The target is adenylyl-sulfate kinase.

Target sequence: MSHRNLTWHGGEVSGGERANVTGGSGATVWMTGLSASGKSTIAALLEERLIASGRASYRLDGDNIRQGLNGDLGFSPEDRTENIRRVGEVARLFADAGVVAIVPVISPYASDRQRVRDIHATAGLSFLEVFVDTPLEVCEQRDPKGLYAKARAGEITGFTGIDAPYEAPEHPDLRIDTTTTDETTAVEQLLELLATP

Starting nanobody, numbered sequentially along the chain: QVQLQESGGGLVQAGGSLRLSCAASGTISSIRAMGWYRQAPGKEREFVATITRLGITKYADSVKGRFTISRDNAKNTVYLQMNSLKPEDTAVYYCAVGLASDVDAIYWGQGTQVTVSS

Predicted complex (target, then binder):
Amino acid sequence: MSHRNLTWHGGEVSGGERANVTGGSGATVWMTGLSASGKSTIAALLEERLIASGRASYRLDGDNIRQGLNGDLGFSPEDRTENIRRVGEVARLFADAGVVAIVPVISPYASDRQRVRDIHATAGLSFLEVFVDTPLEVCEQRDPKGLYAKARAGEITGFTGIDAPYEAPEHPDLRIDTTTTDETTAVEQLLELLATP
Amino acid sequence: QVQLQESGGGLVQAGGSLRLSCAASGTISSIRAMGWYRQAPGKEREFVATITRLGITKYADSVKGRFTISRDNAKNTVYLQMNSLKPEDTAVYYCAVGLASDVDAIYWGQGTQVTVSS
């Protein structure tokens, strides 16, 4: 009896067989952008549209992930990177299962997003980096939870876009300018990308 | 929004004990981790202890074995039991809370003074 190393195991079920069950090929839609940029609204609408058309999709909610899968992570920069790493691995498994994983997360560091892209590429899986490009001042005007005001006042620290950096994607698969593009139009653009082989 | 209420600071003799508490209220279902930092005069704020939602604890080397962090998830309250206190533990102690949202920022309390006399 041989001992197995930790290697990627391809199963007996083909991607085509999975896609027949799930309504299409799996993919990850990774939506990066500032807090209050509109990521969650676009993600929810995309999920609704995919489900309505018979294509399996699942929105990975960062709050839900942190309550369970990432409930052991704390405040450190290392924990921020580890959170993104784990979410990327879950998204890859959903994509491999023939599901469109929709991931609305700030994910401010380009290196963290690149690592997620790399694990999809290695597995031959589709990965779409989507930049929800809402200018900082517009996000601050929206400020639905008052978090930007608290960050400006120093009541919270490490806030992306205020006292922590946001590294905008240089070459996203899609850039959504939310000042000129509404959510419905943004979702149509995403659906077009997901239909492209 | 999160509001933080700290208590338990004060003056104590070296070798004594204090227990700090910090209750978080507001949008409490989004709290990921809670902890304590401290700032002595003329120094930068430094890490003391954290406890995550799943109860994983971390401590600064300077307080290991003397301080114990705990939390009551039902009350969204974090405690710091400080035993065998030393004059170098004198500082303002700040409650720190991290939200479970995709925002990784830290909320700070107003601080409570701990003074350890020699």

All structures and outcomes here are computed predictions, not measurements.

Round 1 tries Arg32→Gln + Val103→Pro. Binder Arg32 lies against the like-charged target Arg66, and Val103 against target Phe159. The pair is predicted to weaken the interaction, so the starting design remains the reference. Gln32 hydrogen-bonds to the target backbone at Asn70 and Leu73, but binder Asp102 loses its salt bridge to target Lys39, perhaps without enough compensation.

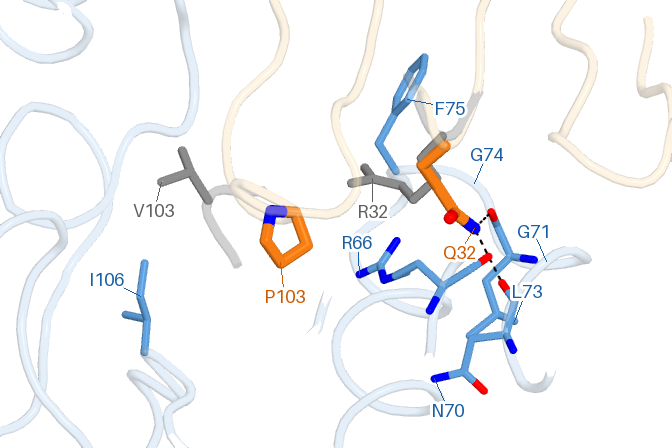
Arg32→Gln + Val103→Pro near target Arg66, Asn70 and Leu73, with old side chains gray, new ones orange and target residues blue. Here and below, any dashes link polar atoms that lie close in one sampled model; a bond that most other predictions lack is treated as absent in the text.

Round 2 tries Arg32→Gln + Met34→Ser + Arg53→Trp + Gly98→Gln. The arginines contact target Arg66 and Gln67; the others graze target Phe75. What this does to modelled binding is weaken it greatly. Gln98 reaches target Phe75, while Trp53 lacks the old backbone hydrogen bond to target Gly71. The added bulk may unsettle the loops.

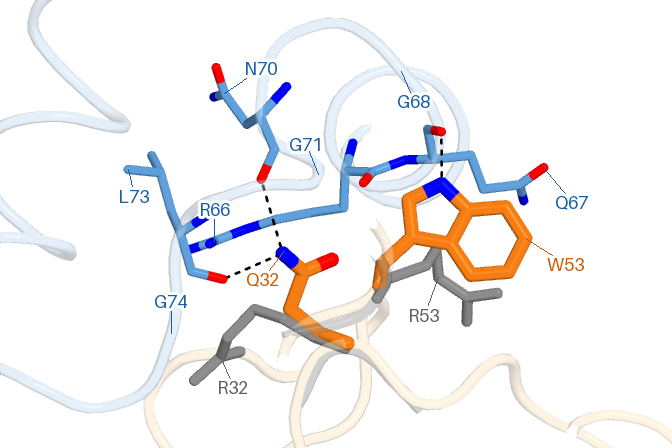
Arg32→Gln and Arg53→Trp beside target Arg66, Gln67 and Gly71.

Round 3 tries Ser30→Val + Ile56→Val. Ser30 has no stable partner, and Ile56 touches target Asp72. With these mutations, the binder is predicted to hold the target more firmly, and it becomes the reference. Val56 keeps its predecessor's contact, while Val30 adds packing against target Gln67, a plausible but unisolated source of the gain.

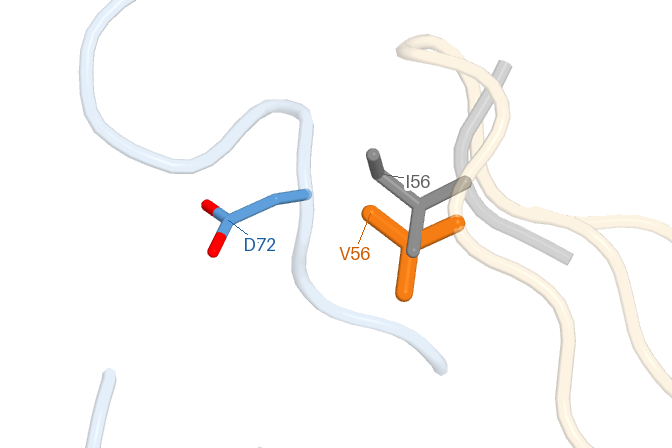
Ile56→Val beside target Asp72.

Round 4 tries Asp102→Glu + Val103→Pro, where the old residues meet target Lys39 and Phe159. Here's what the pair does: it lowers predicted affinity. Glu102 moves to target Phe159 and Pro103 to target Arg80. Salt bridges to target Lys39, Arg66 and Asp79 disappear, suggesting poorer charge pairing.

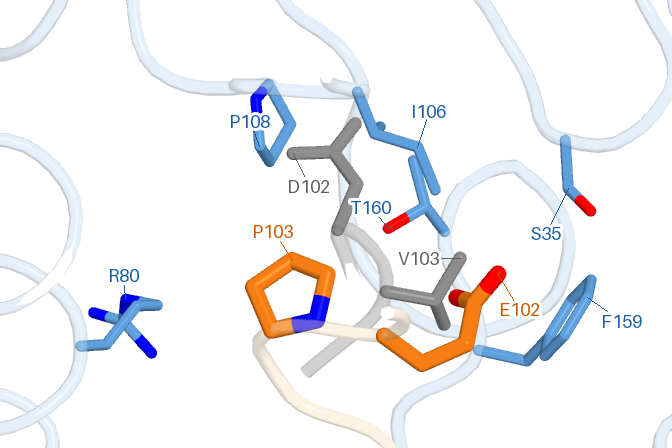
Asp102→Glu + Val103→Pro near target Arg80 and Phe159, with the old binder overlaid on the new pose.

Round 5 tries Arg32→Gln + Arg53→Leu + Ala100→Ser + Val103→Pro. The arginines touch target Arg66 and Gln67, Ala100 grazes target Asp63, and Val103 meets target Phe159. The thing to know is that the predicted interaction strengthens, making this the reference. Gln32 removes a like-charge contact, Leu53 rests on target Gln67 and Gly71, and Ser100 hydrogen-bonds to target Asp63. Binder Asp102 now pairs with target Lys145. Since Gln32 and Pro103 lost in round 1, their value probably depends on the accompanying changes.

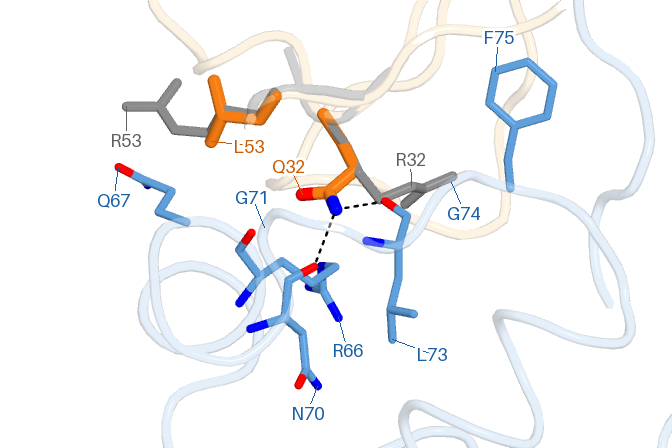
Arg32→Gln and Arg53→Leu near target Arg66, Gln67 and Gly71.

Round 6 tries Val30→Thr + Leu53→Arg + Leu54→Ser + Ser100→Ala. The aliphatic residues cover target Gln67, Gly71 and Asp72, and Ser100 bonds to target Asp63. The effect on computed binding is a sharp weakening. Thr30, Arg53 and Ser54 all form hydrogen bonds, which apparently cannot replace nonpolar packing and the Ser100 hydroxyl.

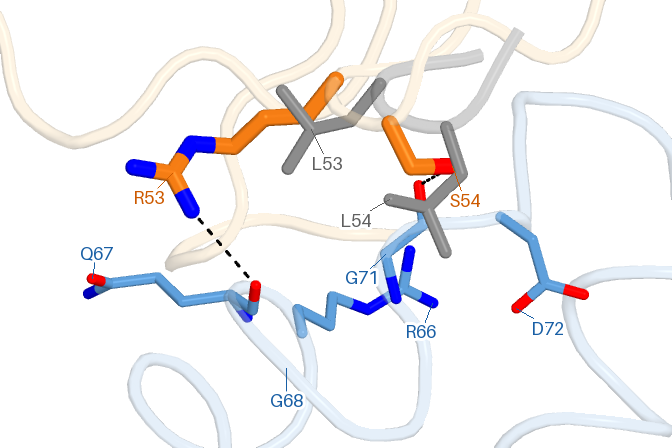
Leu53→Arg and Leu54→Ser beside target Gln67, Gly71 and Asp72.

Round 7 tries Ser101→Ala + Tyr107→Arg. Ser101 hardly reaches the target, while Tyr107 rests on target Ile156. With both, the modelled binder holds less firmly. Arg107 gains a salt bridge to target Glu155, but binder Asp102 leaves target Lys145 and Leu147, possibly a poor trade.

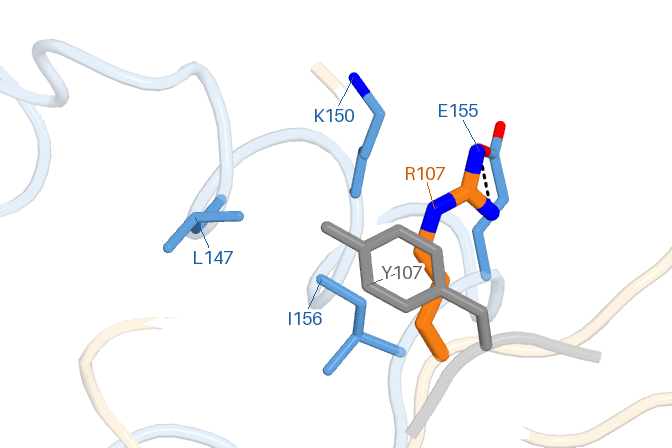
Tyr107→Arg near target Lys150, Glu155 and Ile156.

Round 8 tries Ala33→Trp + Thr50→His + Thr52→Leu + Ile106→Phe. Thr52 hydrogen-bonds to the backbone of target Gly71; the rest surround target Phe75. Here's the result: predicted affinity falls steeply. Trp33 and Phe106 still touch that ring, but His50 loses contact and Leu52 has no hydroxyl to offer. The region may be too tight for this bulk.

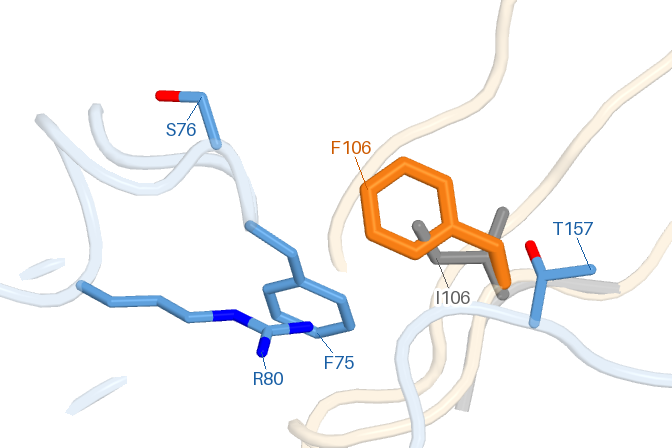
Binder Ile106→Phe between target Phe75 and Thr157.

Round 9 tries Ser29→Gly + Gly98→Gln + Ser100→Ala + Pro103→Thr. Ser29 has no lasting contact, Gly98 skims target Phe75, and the others meet target Asp63 and Arg66. The main point is a much weaker predicted interaction. Gln98 leans on target Phe75, but Ala100 drops the bond to target Asp63. Losing that bond and the rigid proline may loosen CDR3.

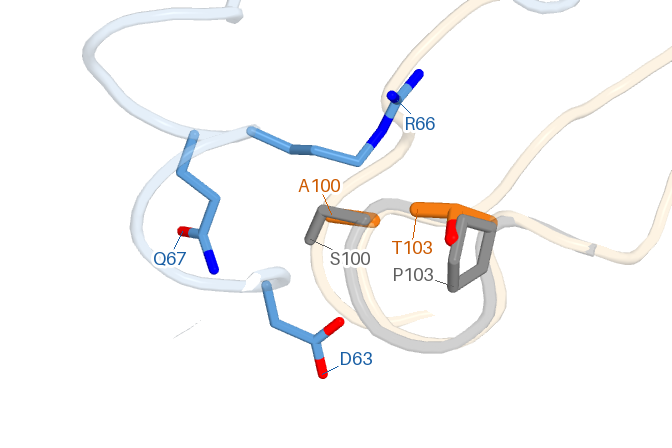
Ser100→Ala and Pro103→Thr near target Asp63 and Arg66.

Round 10 tries Ala96→Ile + Tyr107→Ile. Ala96 brushes target Phe75, and Tyr107 touches target Ile156. What the pair does to predicted binding is weaken it. Ile96 gains contact with target Phe75 as binder Tyr37 loses it, suggesting competition for space. The bridge to target Lys145 also breaks.

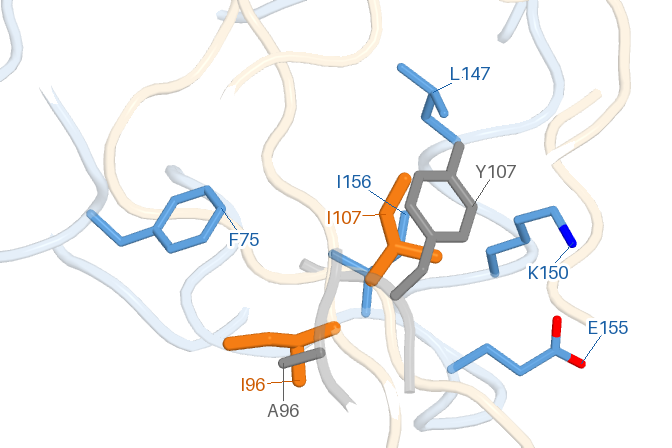
Ala96→Ile + Tyr107→Ile with target Phe75 and Ile156.

Round 11 tries Gln32→Ile + Ser100→Ala + Ala105→Leu + Tyr107→Arg. The first two hydrogen-bond to target Asn70, Leu73 and Asp63; the others touch target Ile156. With this set, the binder is expected to hold less firmly. Leu105 reaches target Phe159, but Ile32 and Ala100 give up those hydrogen bonds, which likely matters more.

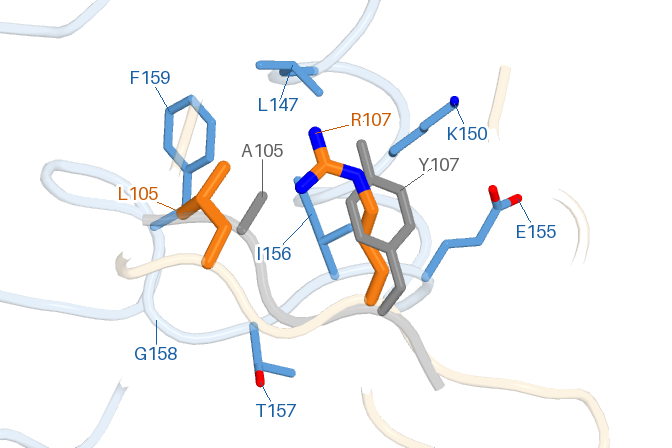
Ala105→Leu and Tyr107→Arg near target Ile156 and Phe159.

Round 12 tries Thr50→Tyr + Gly98→Asn + Ser100→Thr + Ser101→Thr. The first two sit by target Phe75, the serines by target Asp63. Here's what the set does: it keeps predicted affinity about unchanged, and the reference stays. Tyr50 bonds to target Asp79 and Thr100 preserves the bond to target Asp63. Binder Asp104 leaves target Phe159, perhaps cancelling any gain.

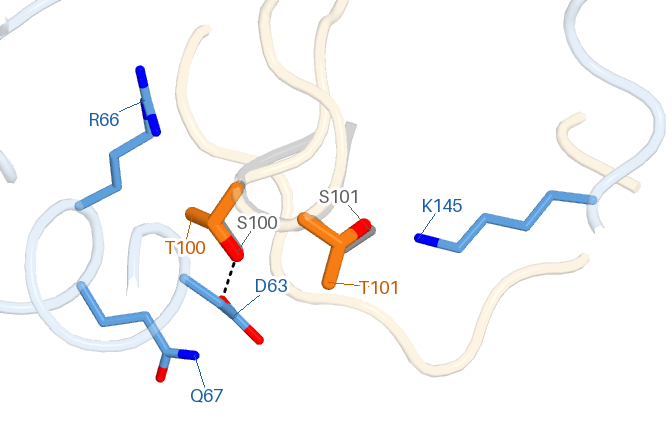
Ser100→Thr and Ser101→Thr beside target Asp63, Arg66 and Gln67.

Round 13 tries Thr52→Tyr + Ala96→Phe + Ser101→Trp + Tyr107→Val. Thr52 and Tyr107 engage target Gly71 and Ile156; the others make only glancing contact. The thing to know is that the computed interaction is far weaker. The binder cannot be placed reliably, so contacts offer no explanation.

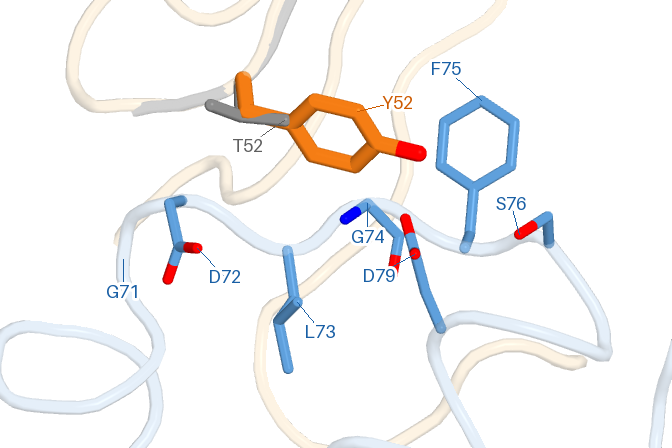
Thr52→Tyr near target Gly71 and Asp72, with the variant superposed on the reference pose.

Round 14 tries Leu54→Gly + Val56→Leu + Ser100→Ala + Tyr107→Val. The old residues contact target Gly71, Asp72, Asp63 and Ile156, respectively. What this does to modelled binding is weaken it severely. Gly54 and Leu56 scarcely reach the target loop, and Ala100 makes no hydrogen bond, so two patches probably loosen together.

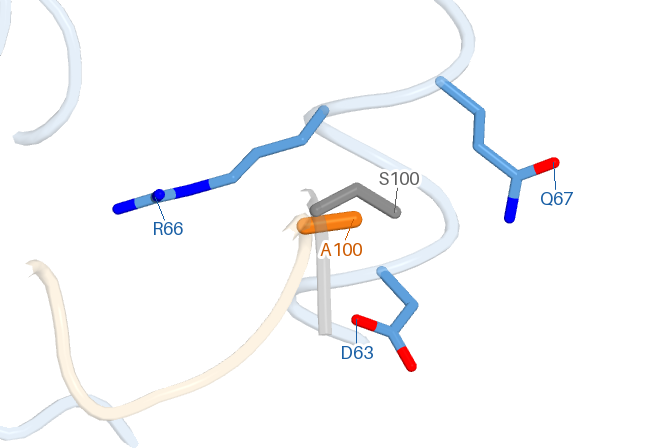
Ser100→Ala beside target Asp63 and Arg66.

Round 15 tries Val30→Ser + Gln32→Ser. Val30 covers target Gln67, and Gln32 bonds to target Asn70 and Leu73. With two serines, the predicted hold is much less firm. They touch target Asp63 and Arg66 but seem too small to preserve the earlier packing and backbone bonds.

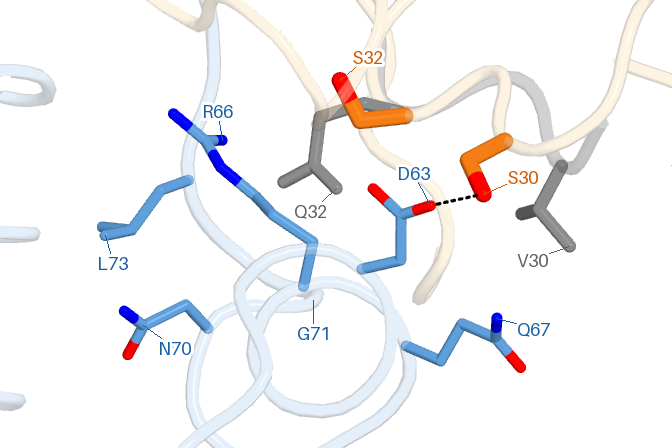
Val30→Ser + Gln32→Ser near target Gln67, Asn70 and Leu73.

Round 16 tries Thr52→Tyr + Gly98→Asn. Thr52 bonds to target Gly71, and Gly98 grazes target Phe75. Here's the outcome: much lower predicted affinity. Tyr52 bonds to target Asp79 instead, and binder Leu54 slips off target Asp72. Asn98 was tolerated among the round 12 mutations, so Tyr52 is the likelier cause, though untested alone.

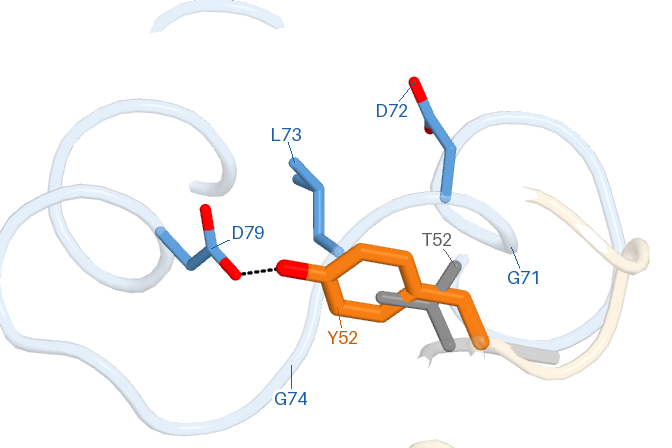
Thr52→Tyr with target Gly71, Asp72 and Asp79.

Round 17 tries Val97→Ala + Gly98→Asp + Pro103→Lys + Ala105→Thr. The first two skim target Phe75; the others touch target Arg66 and Ile156. The main point is that the predicted interaction weakens. Asp98 forms a salt bridge with target Arg66, but Lys103 largely withdraws from it, perhaps repelled, and binder Ser100 loses its bond to target Asp63.

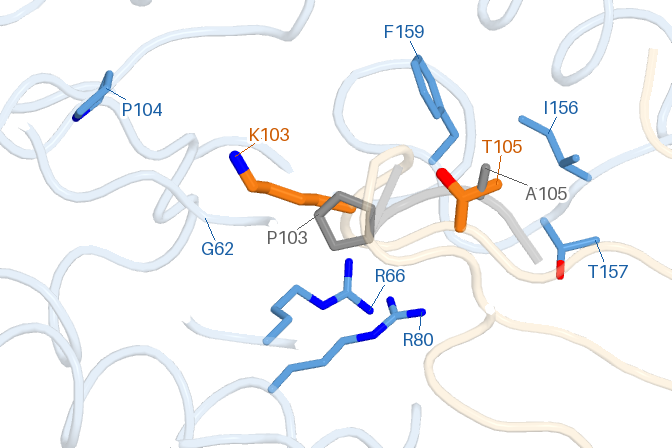
Pro103→Lys and Ala105→Thr near target Arg66 and Ile156.

The best design is the round 5 reference, predicted to bind far better than the start. It carries Ser30→Val + Gln32→Gln's source mutation's partners as follows: Ser30→Val + Arg32→Gln + Arg53→Leu + Ile56→Val + Ala100→Ser + Val103→Pro.

Final sequence: QVQLQESGGGLVQAGGSLRLSCAASGTISVIQAMGWYRQAPGKEREFVATITLLGVTKYADSVKGRFTISRDNAKNTVYLQMNSLKPEDTAVYYCAVGLSSDPDAIYWGQGTQVTVSS

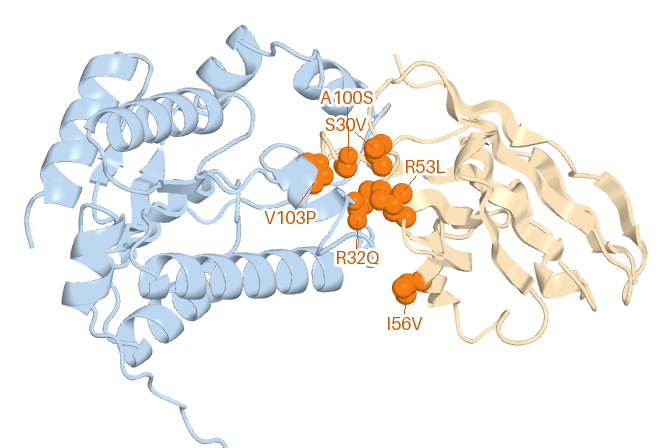
The final complex, with the target pale blue, the binder pale orange and the mutated side chains as orange spheres.

The predictions favor a binder that grips the target stretch from Gln67 to Leu73 with aliphatic side chains at binder positions 30, 53, 54 and 56, while Gln32 and a compact Thr52 hydrogen-bond to its backbone. Target Phe75 sits among binder Ala33, Tyr37, Thr50 and Ile106, and added bulk around it brings no predicted gain.

In CDR3, they favor a small hydroxyl side chain at 100 for target Asp63, and aspartates at 102 and 104 for target Lys145 and Arg80. Binder Ala105 through Trp108 lie along target Ile156 and Thr157. The changes to avoid are enlarging Thr52, removing the hydroxyl at 100, replacing Tyr107, and trading existing packing for new polar contacts. Because every round combines mutations, each single-position preference remains an inference.